The target is the bacterial ChrR-like anti-ECFsigma factor.

Target sequence: MNAQTVLAAALGNAPAALDWAPLRPDVAIAPVYRAADGGFTAAYLRYAPGARVPAHEHVGHELILVLEGAQSDPRGRYPAGSLVVNPPGSRHHVWSDEGCLVLIVWERPVRFLEDPAAVDRPGEQP

Starting nanobody, numbered sequentially along the chain: QVQLVESGGGLVQPGGSLRLSCAASGFSISDRRLQWMGWFRQAPGQGLEAVAAISTDGGSTYYADSVKGRFTISRDNSKNTLYLQMNSLRAEDTAVYYCAAGAFFDYFFPPWVAYWGQGTLVTVSS

Predicted structure:
């Protein structure tokens, strides 16, 4: 089926009604659209206060609109209202001290750069 | 509070068998927000290796090449438990084995793991 996807109130209360799933420690995801081949994704991410995403490389273009709170990387802090574009080949790690809600679109999943054992320690789940 | 608790590890001779269990609490292993459960292992001085994974509906499985034909992943929804049957064990299977669960079956790698167990040690030695 090739019908369009429409989400009303995307900047309002729509994220609260979506089916949130845990993505990684302290980060949850609510997909809006995922291409069948697993590449292109539009979703909301919710970072709990103190959440982190380890160093990664963007394989495709990634767009992030910060809706609540703030998201940070080594280049700066991006409060609500910020639009961040991460082009292919760019790298960073990400965190959110106060927590945040973002709308994210990526063409391709990111590639993580660190040894998984060095980043995610089994048994450190909340 | 989500917990994954592994059991069934121990000392076994080469060629022997063990069955690992992973009891889940705080969520149902049939919860469709989590698309997979699986097993990772970490041998002394090595990184984490994905061993086996099974989709929440039971329709898809993954096995590392090193364990294909020897290990079988299964689940029992009524006991909220994941299993790993390990046959024809070899010295190189010696590792701490971790139970894990995550949101997307096409991303069953750290750091895309939502929940980790604490691990159970398997030692294969003469």

All structures and binding effects described here were computed, not measured.

## Mutant 1: positions 33 and 115

The binder received tyrosine in place of Arg33 in CDR1 and isoleucine in place of Tyr115 in CDR3. Arg33 had touched target Asp19 and Ala21 and hydrogen-bonded to the Trp20 backbone, while Tyr115 had rested on target Pro22. Against the starting design, the first baseline, predicted binding was far worse. No reliable pose emerged, and the two changes could not be separated.

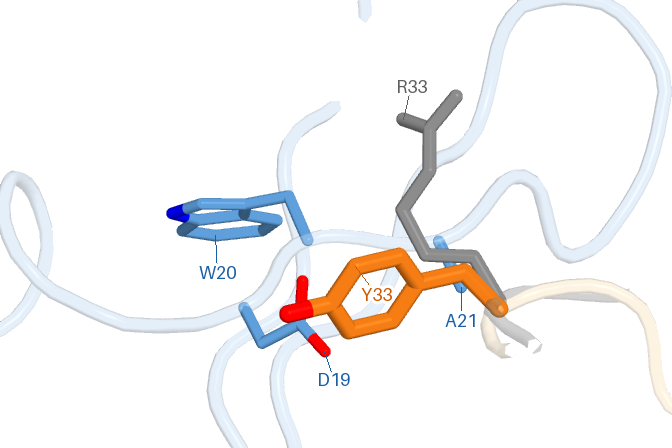
Tyrosine in place of Arg33, overlaid on the baseline pose near target Asp19, Trp20 and Ala21 (old side chain gray, new orange, target blue). Each close-up shows one of several predicted models, with close polar atoms joined by dashes; the text follows the consensus of the predictions, so the two can differ.

## Mutant 2: position 115

Isoleucine in place of Tyr115 was tried alone, replacing the ring that lay against target Pro22. This change was expected to weaken the complex greatly. The pose was uncertain, but a side chain branching close to the backbone may have substituted poorly for a flat ring.

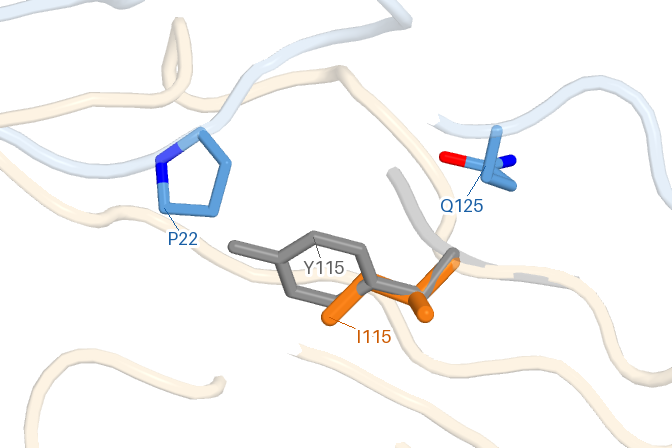
Isoleucine in place of Tyr115, overlaid on the baseline pose near target Pro22 and Gln125.

## Mutant 3: positions 33 and 113

This mutant had phenylalanine in place of Arg33, which had bonded to target Trp20, and tyrosine in place of Val113, a CDR3 residue that had grazed target Leu23, Arg24 and Pro25. There was reason to expect much weaker binding. With no dependable pose, a lost hydrogen bond and crowding at 113 both remained possible causes.

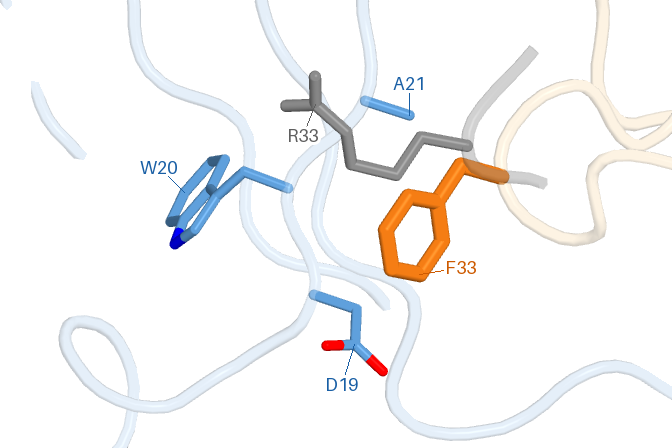
Phenylalanine in place of Arg33, with target Asp19, Trp20 and Ala21.

## Mutant 4: positions 106 and 111

CDR3 received tryptophan in place of Asp106, which had formed a salt bridge with target Arg34, and glycine in place of Pro111, which had touched target Phe112. The pair was predicted to bind far better and became the baseline.

In a shifted pose, binder Trp106 lay against target Asp37, Gly38, Arg121 and Pro122, and the Gly111 backbone hydrogen-bonded to target Arg24 and Asp115. Binder Phe104 reached the target's own Trp106, while binder Phe109 and Pro110 met target Asp115. Removing a charge near Asp37 and freeing a backbone NH may both have helped, though this mutant isolated neither.

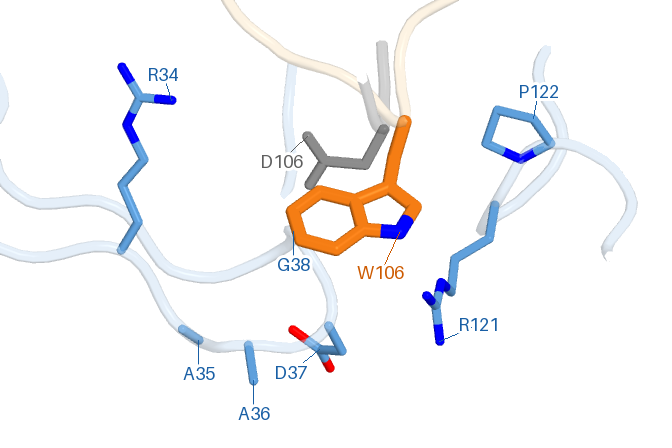
Tryptophan in place of Asp106, with target Arg34, Asp37, Gly38, Arg121 and Pro122.

## Mutant 5: positions 106 and 115

Glutamine in place of binder Trp106 came with leucine in place of Tyr115. The tryptophan had spanned the target loops around Asp37 and Arg121, and the tyrosine had touched target Pro22. Together the changes were expected to strengthen the complex, and both were carried forward.

Gln106 stayed against target Asp37 and Gly38 and hydrogen-bonded to the Ala36 backbone, while Leu115 made no lasting contact. Binder Tyr107 gained a hydrogen bond to target Arg34, and Phe104 left target Trp106. The new polar contacts plausibly outweighed the lost packing.

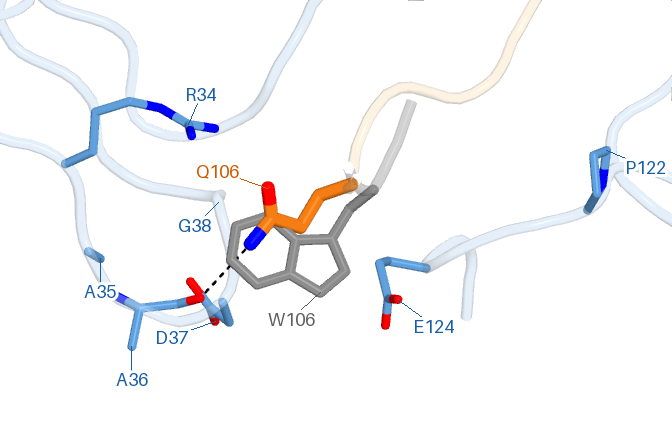
Glutamine in place of binder Trp106, with target Arg34, Ala36, Asp37 and Gly38.

## Mutant 6: positions 33 and 113

The binder took glutamate in place of both Arg33, which had lain along target Asp19 to Ala21, and Val113, which had brushed target Leu23 to Pro25. There was reason to expect far weaker binding. No trustworthy pose resulted. Repulsion from target Asp19 was one possible cause, and partial burial of a charge at 113 another.

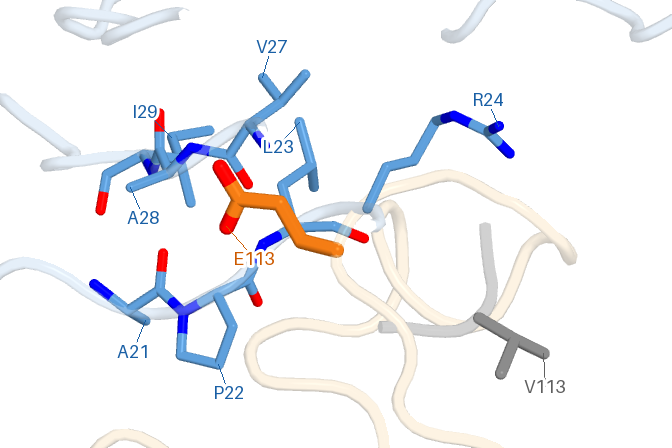
Glutamate in place of Val113, overlaid on the baseline pose near target Pro22, Leu23, Arg24 and Ile29.

## Mutant 7: position 106

Aspartate in place of Gln106 removed the amide that had bonded to target Ala36 beside Asp37 and Gly38. Relative to the baseline, predicted binding was far worse. The binder could not be placed reliably, but a negative charge probably sat badly beside target Asp37, and aspartate's side chain could not donate a hydrogen bond.

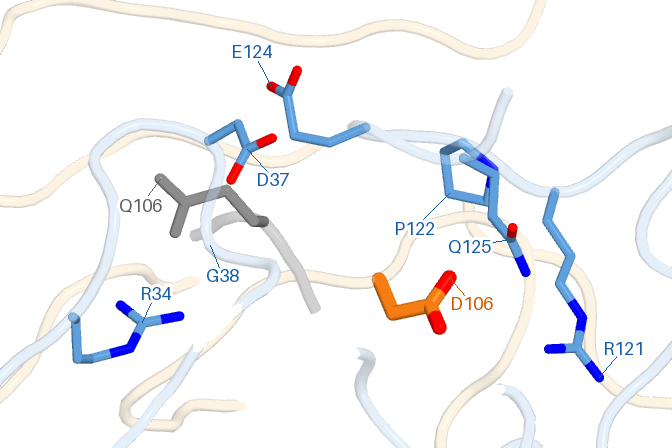
Aspartate in place of Gln106, overlaid on the baseline pose near target Arg34, Asp37 and Gly38.

## Mutant 8: positions 56 and 106

Asparagine in place of Thr56, a CDR2 residue without consistent target contact, accompanied aspartate in place of Gln106, the partner of target Ala36. The combination was expected to weaken the complex severely. The pose was unresolved, and since aspartate alone had caused a large loss, little could be inferred about asparagine.

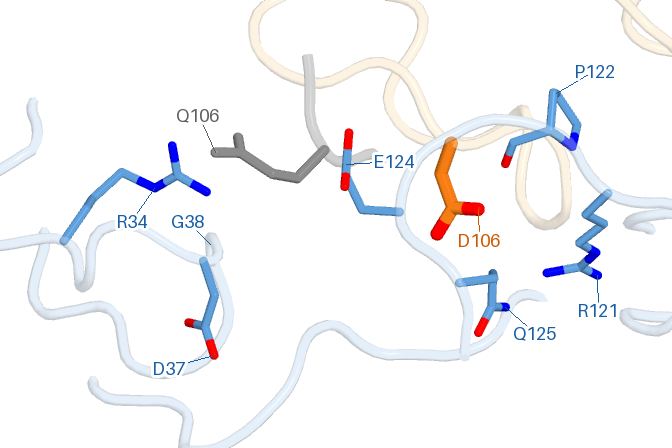
Aspartate in place of Gln106, with this double mutant overlaid on the baseline pose near target Arg34, Asp37 and Gly38.

## Mutant 9: positions 106 and 107

This mutant had glycine in place of Gln106 and phenylalanine in place of Tyr107. Gln106 had held target Ala36 to Gly38. Tyr107 had hydrogen-bonded to target Arg34, Trp106 and the Gly38 backbone, and touched Pro109. Much weaker binding was to be expected. No credible pose emerged, but removing two neighbouring hydrogen-bonding groups was a likely reason.

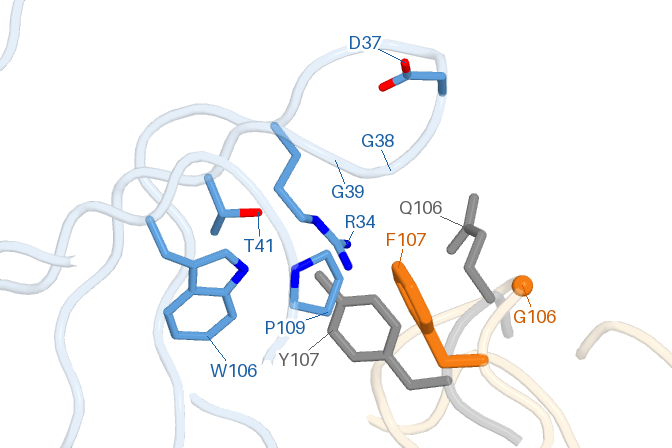
Glycine in place of Gln106 and phenylalanine in place of Tyr107, with target Arg34, Gly38, Trp106 and Pro109.

## Mutant 10: positions 110 and 113

CDR3 took tyrosine in place of both Pro110, which had rested on target Asp115 and Pro116, and Val113, which had skimmed target Leu23 to Pro25. The prediction was far worse than for the baseline. Without a settled pose, crowding by either ring could not be distinguished from loss of proline's hold on the loop shape.

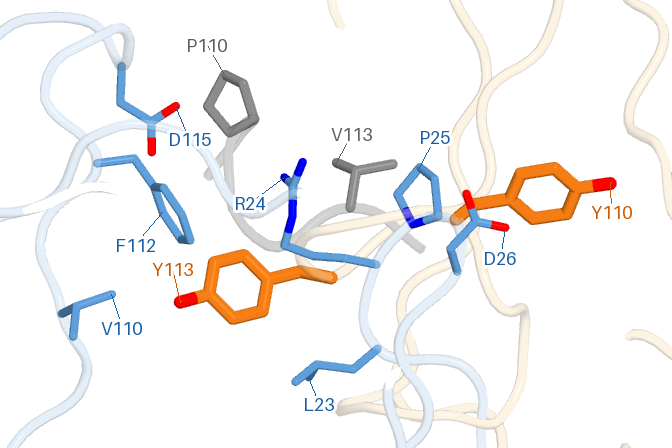
Tyrosine in place of Pro110 and Val113, overlaid on the baseline pose near target Leu23, Arg24, Phe112 and Asp115.

## Mutant 11: positions 62 and 111

Proline in place of Tyr62 in CDR2 came with leucine in place of Gly111. Tyr62 had touched target Pro122, and the Gly111 backbone had bonded to target Arg24 and Asp115. These changes were expected to leave the complex far weaker. The pose was indeterminate. Proline may have distorted CDR2, or leucine may have fitted the CDR3 turn poorly.

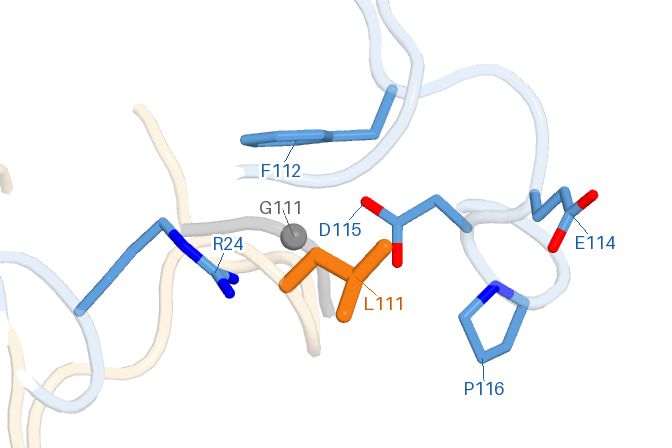
Leucine in place of Gly111, with target Arg24, Phe112 and Asp115.

## Mutant 12: position 115

Tyrosine in place of Leu115 restored the starting residue where leucine had made no steady contact. There was reason to expect stronger binding, and this became the baseline. Tyr115 again lay against target Pro22, although binder Phe108 lost contact with target Pro122. Aromatic rings stack well on proline, which probably explained the gain.

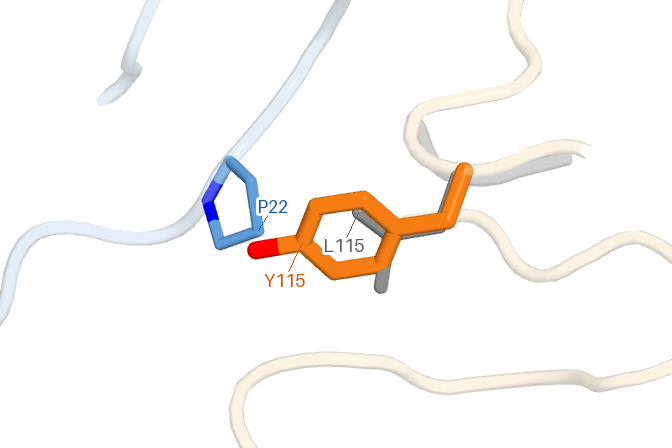
Tyrosine in place of Leu115, with target Pro22.

## Mutant 13: position 34

Arginine in place of Leu34 altered a CDR1 residue that had also rested on target Pro22. Predicted binding fell below the baseline. The arginine still touched Pro22, so the contacts did not explain the loss.

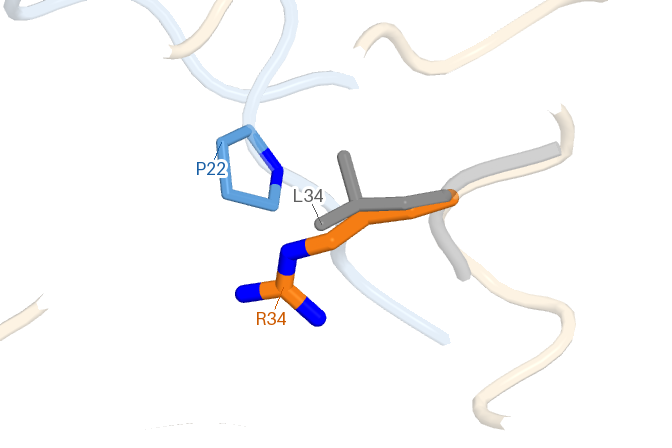
Arginine in place of binder Leu34, with target Pro22.

## Mutant 14: position 112

Glutamate in place of Trp112 replaced a CDR3 residue that had nestled among target Leu23, Trp106, Pro109, Val110 and Phe112 and hydrogen-bonded to the Val110 backbone. The change was expected to weaken the complex greatly.

Glu112 kept only Leu23 and formed a salt bridge with target Arg34. As the pose shifted, binder Arg33 lost target Trp20 and Ala21, and binder Tyr62 lost target Pro122. Neither the salt bridge nor new contacts from binder Leu48 and Tyr107 appeared to compensate for vacating a hydrophobic patch.

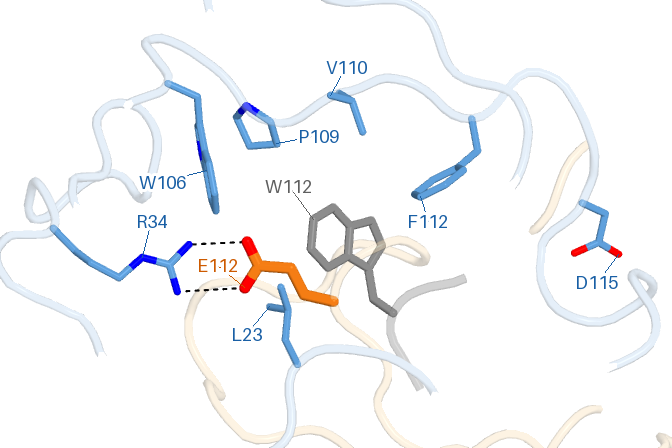
Glutamate in place of Trp112, with target Leu23, Arg34, Trp106, Val110 and Phe112.

## Mutant 15: position 107

Phenylalanine in place of Tyr107 removed only the hydroxyl from a residue that had bonded to target Arg34, Gly38 and Trp106. There was reason to expect far weaker binding.

The ring lay against target Leu23, Trp106 and Pro109 without those bonds, and the pose moved. Binder Gln106 traded target Ala36 for Arg34, binder Tyr62 and Phe104 lost contacts, and binder Gln42 and Tyr98 reached target Arg121. The hydroxyl probably held CDR3 in register, and its absence might have sufficed to explain mutant 9.

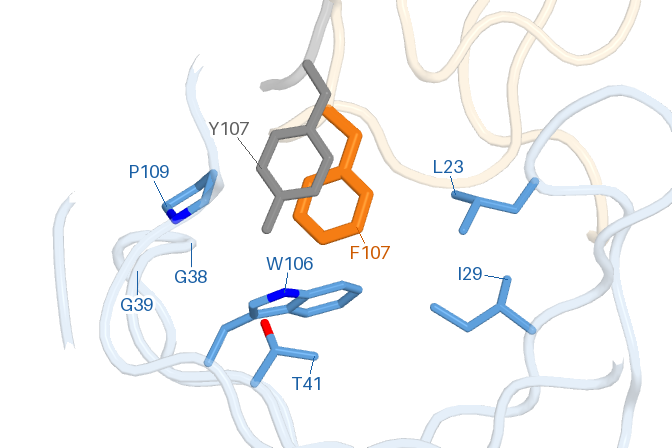
Phenylalanine in place of Tyr107, with target Leu23, Gly38, Trp106 and Pro109.

## Mutant 16: position 111

Proline in place of Gly111 restored the starting residue where the backbone had bonded to target Arg24 and Asp115. Against the baseline, modelled binding was far worse.

Pro111 kept the Arg24 bond and touched target Phe112, but lost Asp115. In the shifted pose, binder Tyr62, Tyr107 and Pro110 lost packing against target Pro122, Gly38 and Asp115 respectively, while binder Gln42 and Trp116 gained contacts. Proline's missing NH and restricted backbone were likely causes, suggesting that glycine had contributed to the gain in mutant 4.

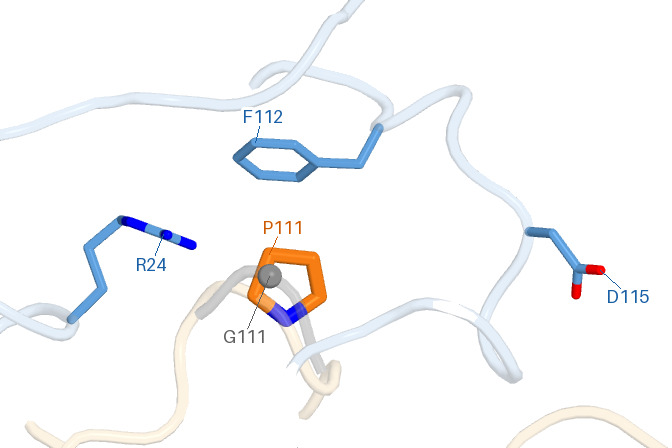
Proline in place of Gly111, with target Arg24, Phe112 and Asp115.

## What the predictions favored

The best design was mutant 12, predicted to bind far better than the start, with a confidently modelled interface. It carried glutamine in place of Asp106 and glycine in place of Pro111.

Final sequence: QVQLVESGGGLVQPGGSLRLSCAASGFSISDRRLQWMGWFRQAPGQGLEAVAAISTDGGSTYYADSVKGRFTISRDNSKNTLYLQMNSLRAEDTAVYYCAAGAFFQYFFPGWVAYWGQGTLVTVSS

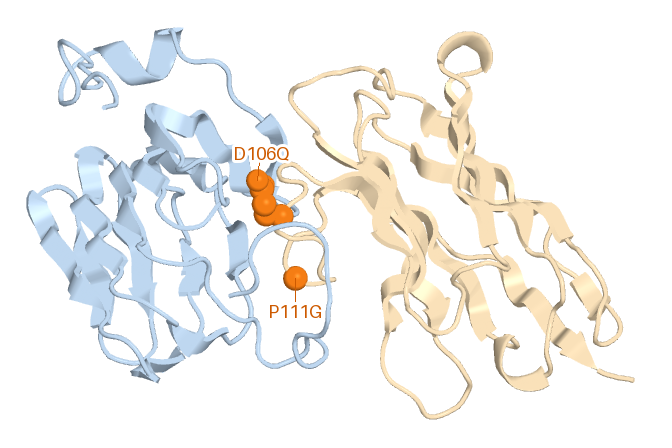
The final complex, with the target pale blue, the binder pale orange and the side chains that differ from the start as orange spheres.

The predictions favored an interface carried mainly by CDR3. They called for tryptophan at 112 on the target's hydrophobic patch, tyrosine with its hydroxyl at 107, a neutral hydrogen-bond donor such as glutamine at 106, and glycine at 111 for backbone bonds to target Arg24 and Asp115. Around target Pro22, they preferred aromatic Tyr115 and nonpolar Leu34 on the binder. Binder Arg33, Tyr62 and Pro110 looked worth keeping, although none was changed alone, and Phe104, Phe109 and Ala114 made contacts but went untested.

The predictions disfavored aspartate at 106, glutamate at 112, arginine at 34, phenylalanine at 107, proline at 111, and leucine or isoleucine at 115. Bulk or charge at 113 remained suspect but was never isolated. At both 106 and 112, a well-fitted neutral side chain was favored over a salt bridge to target Arg34.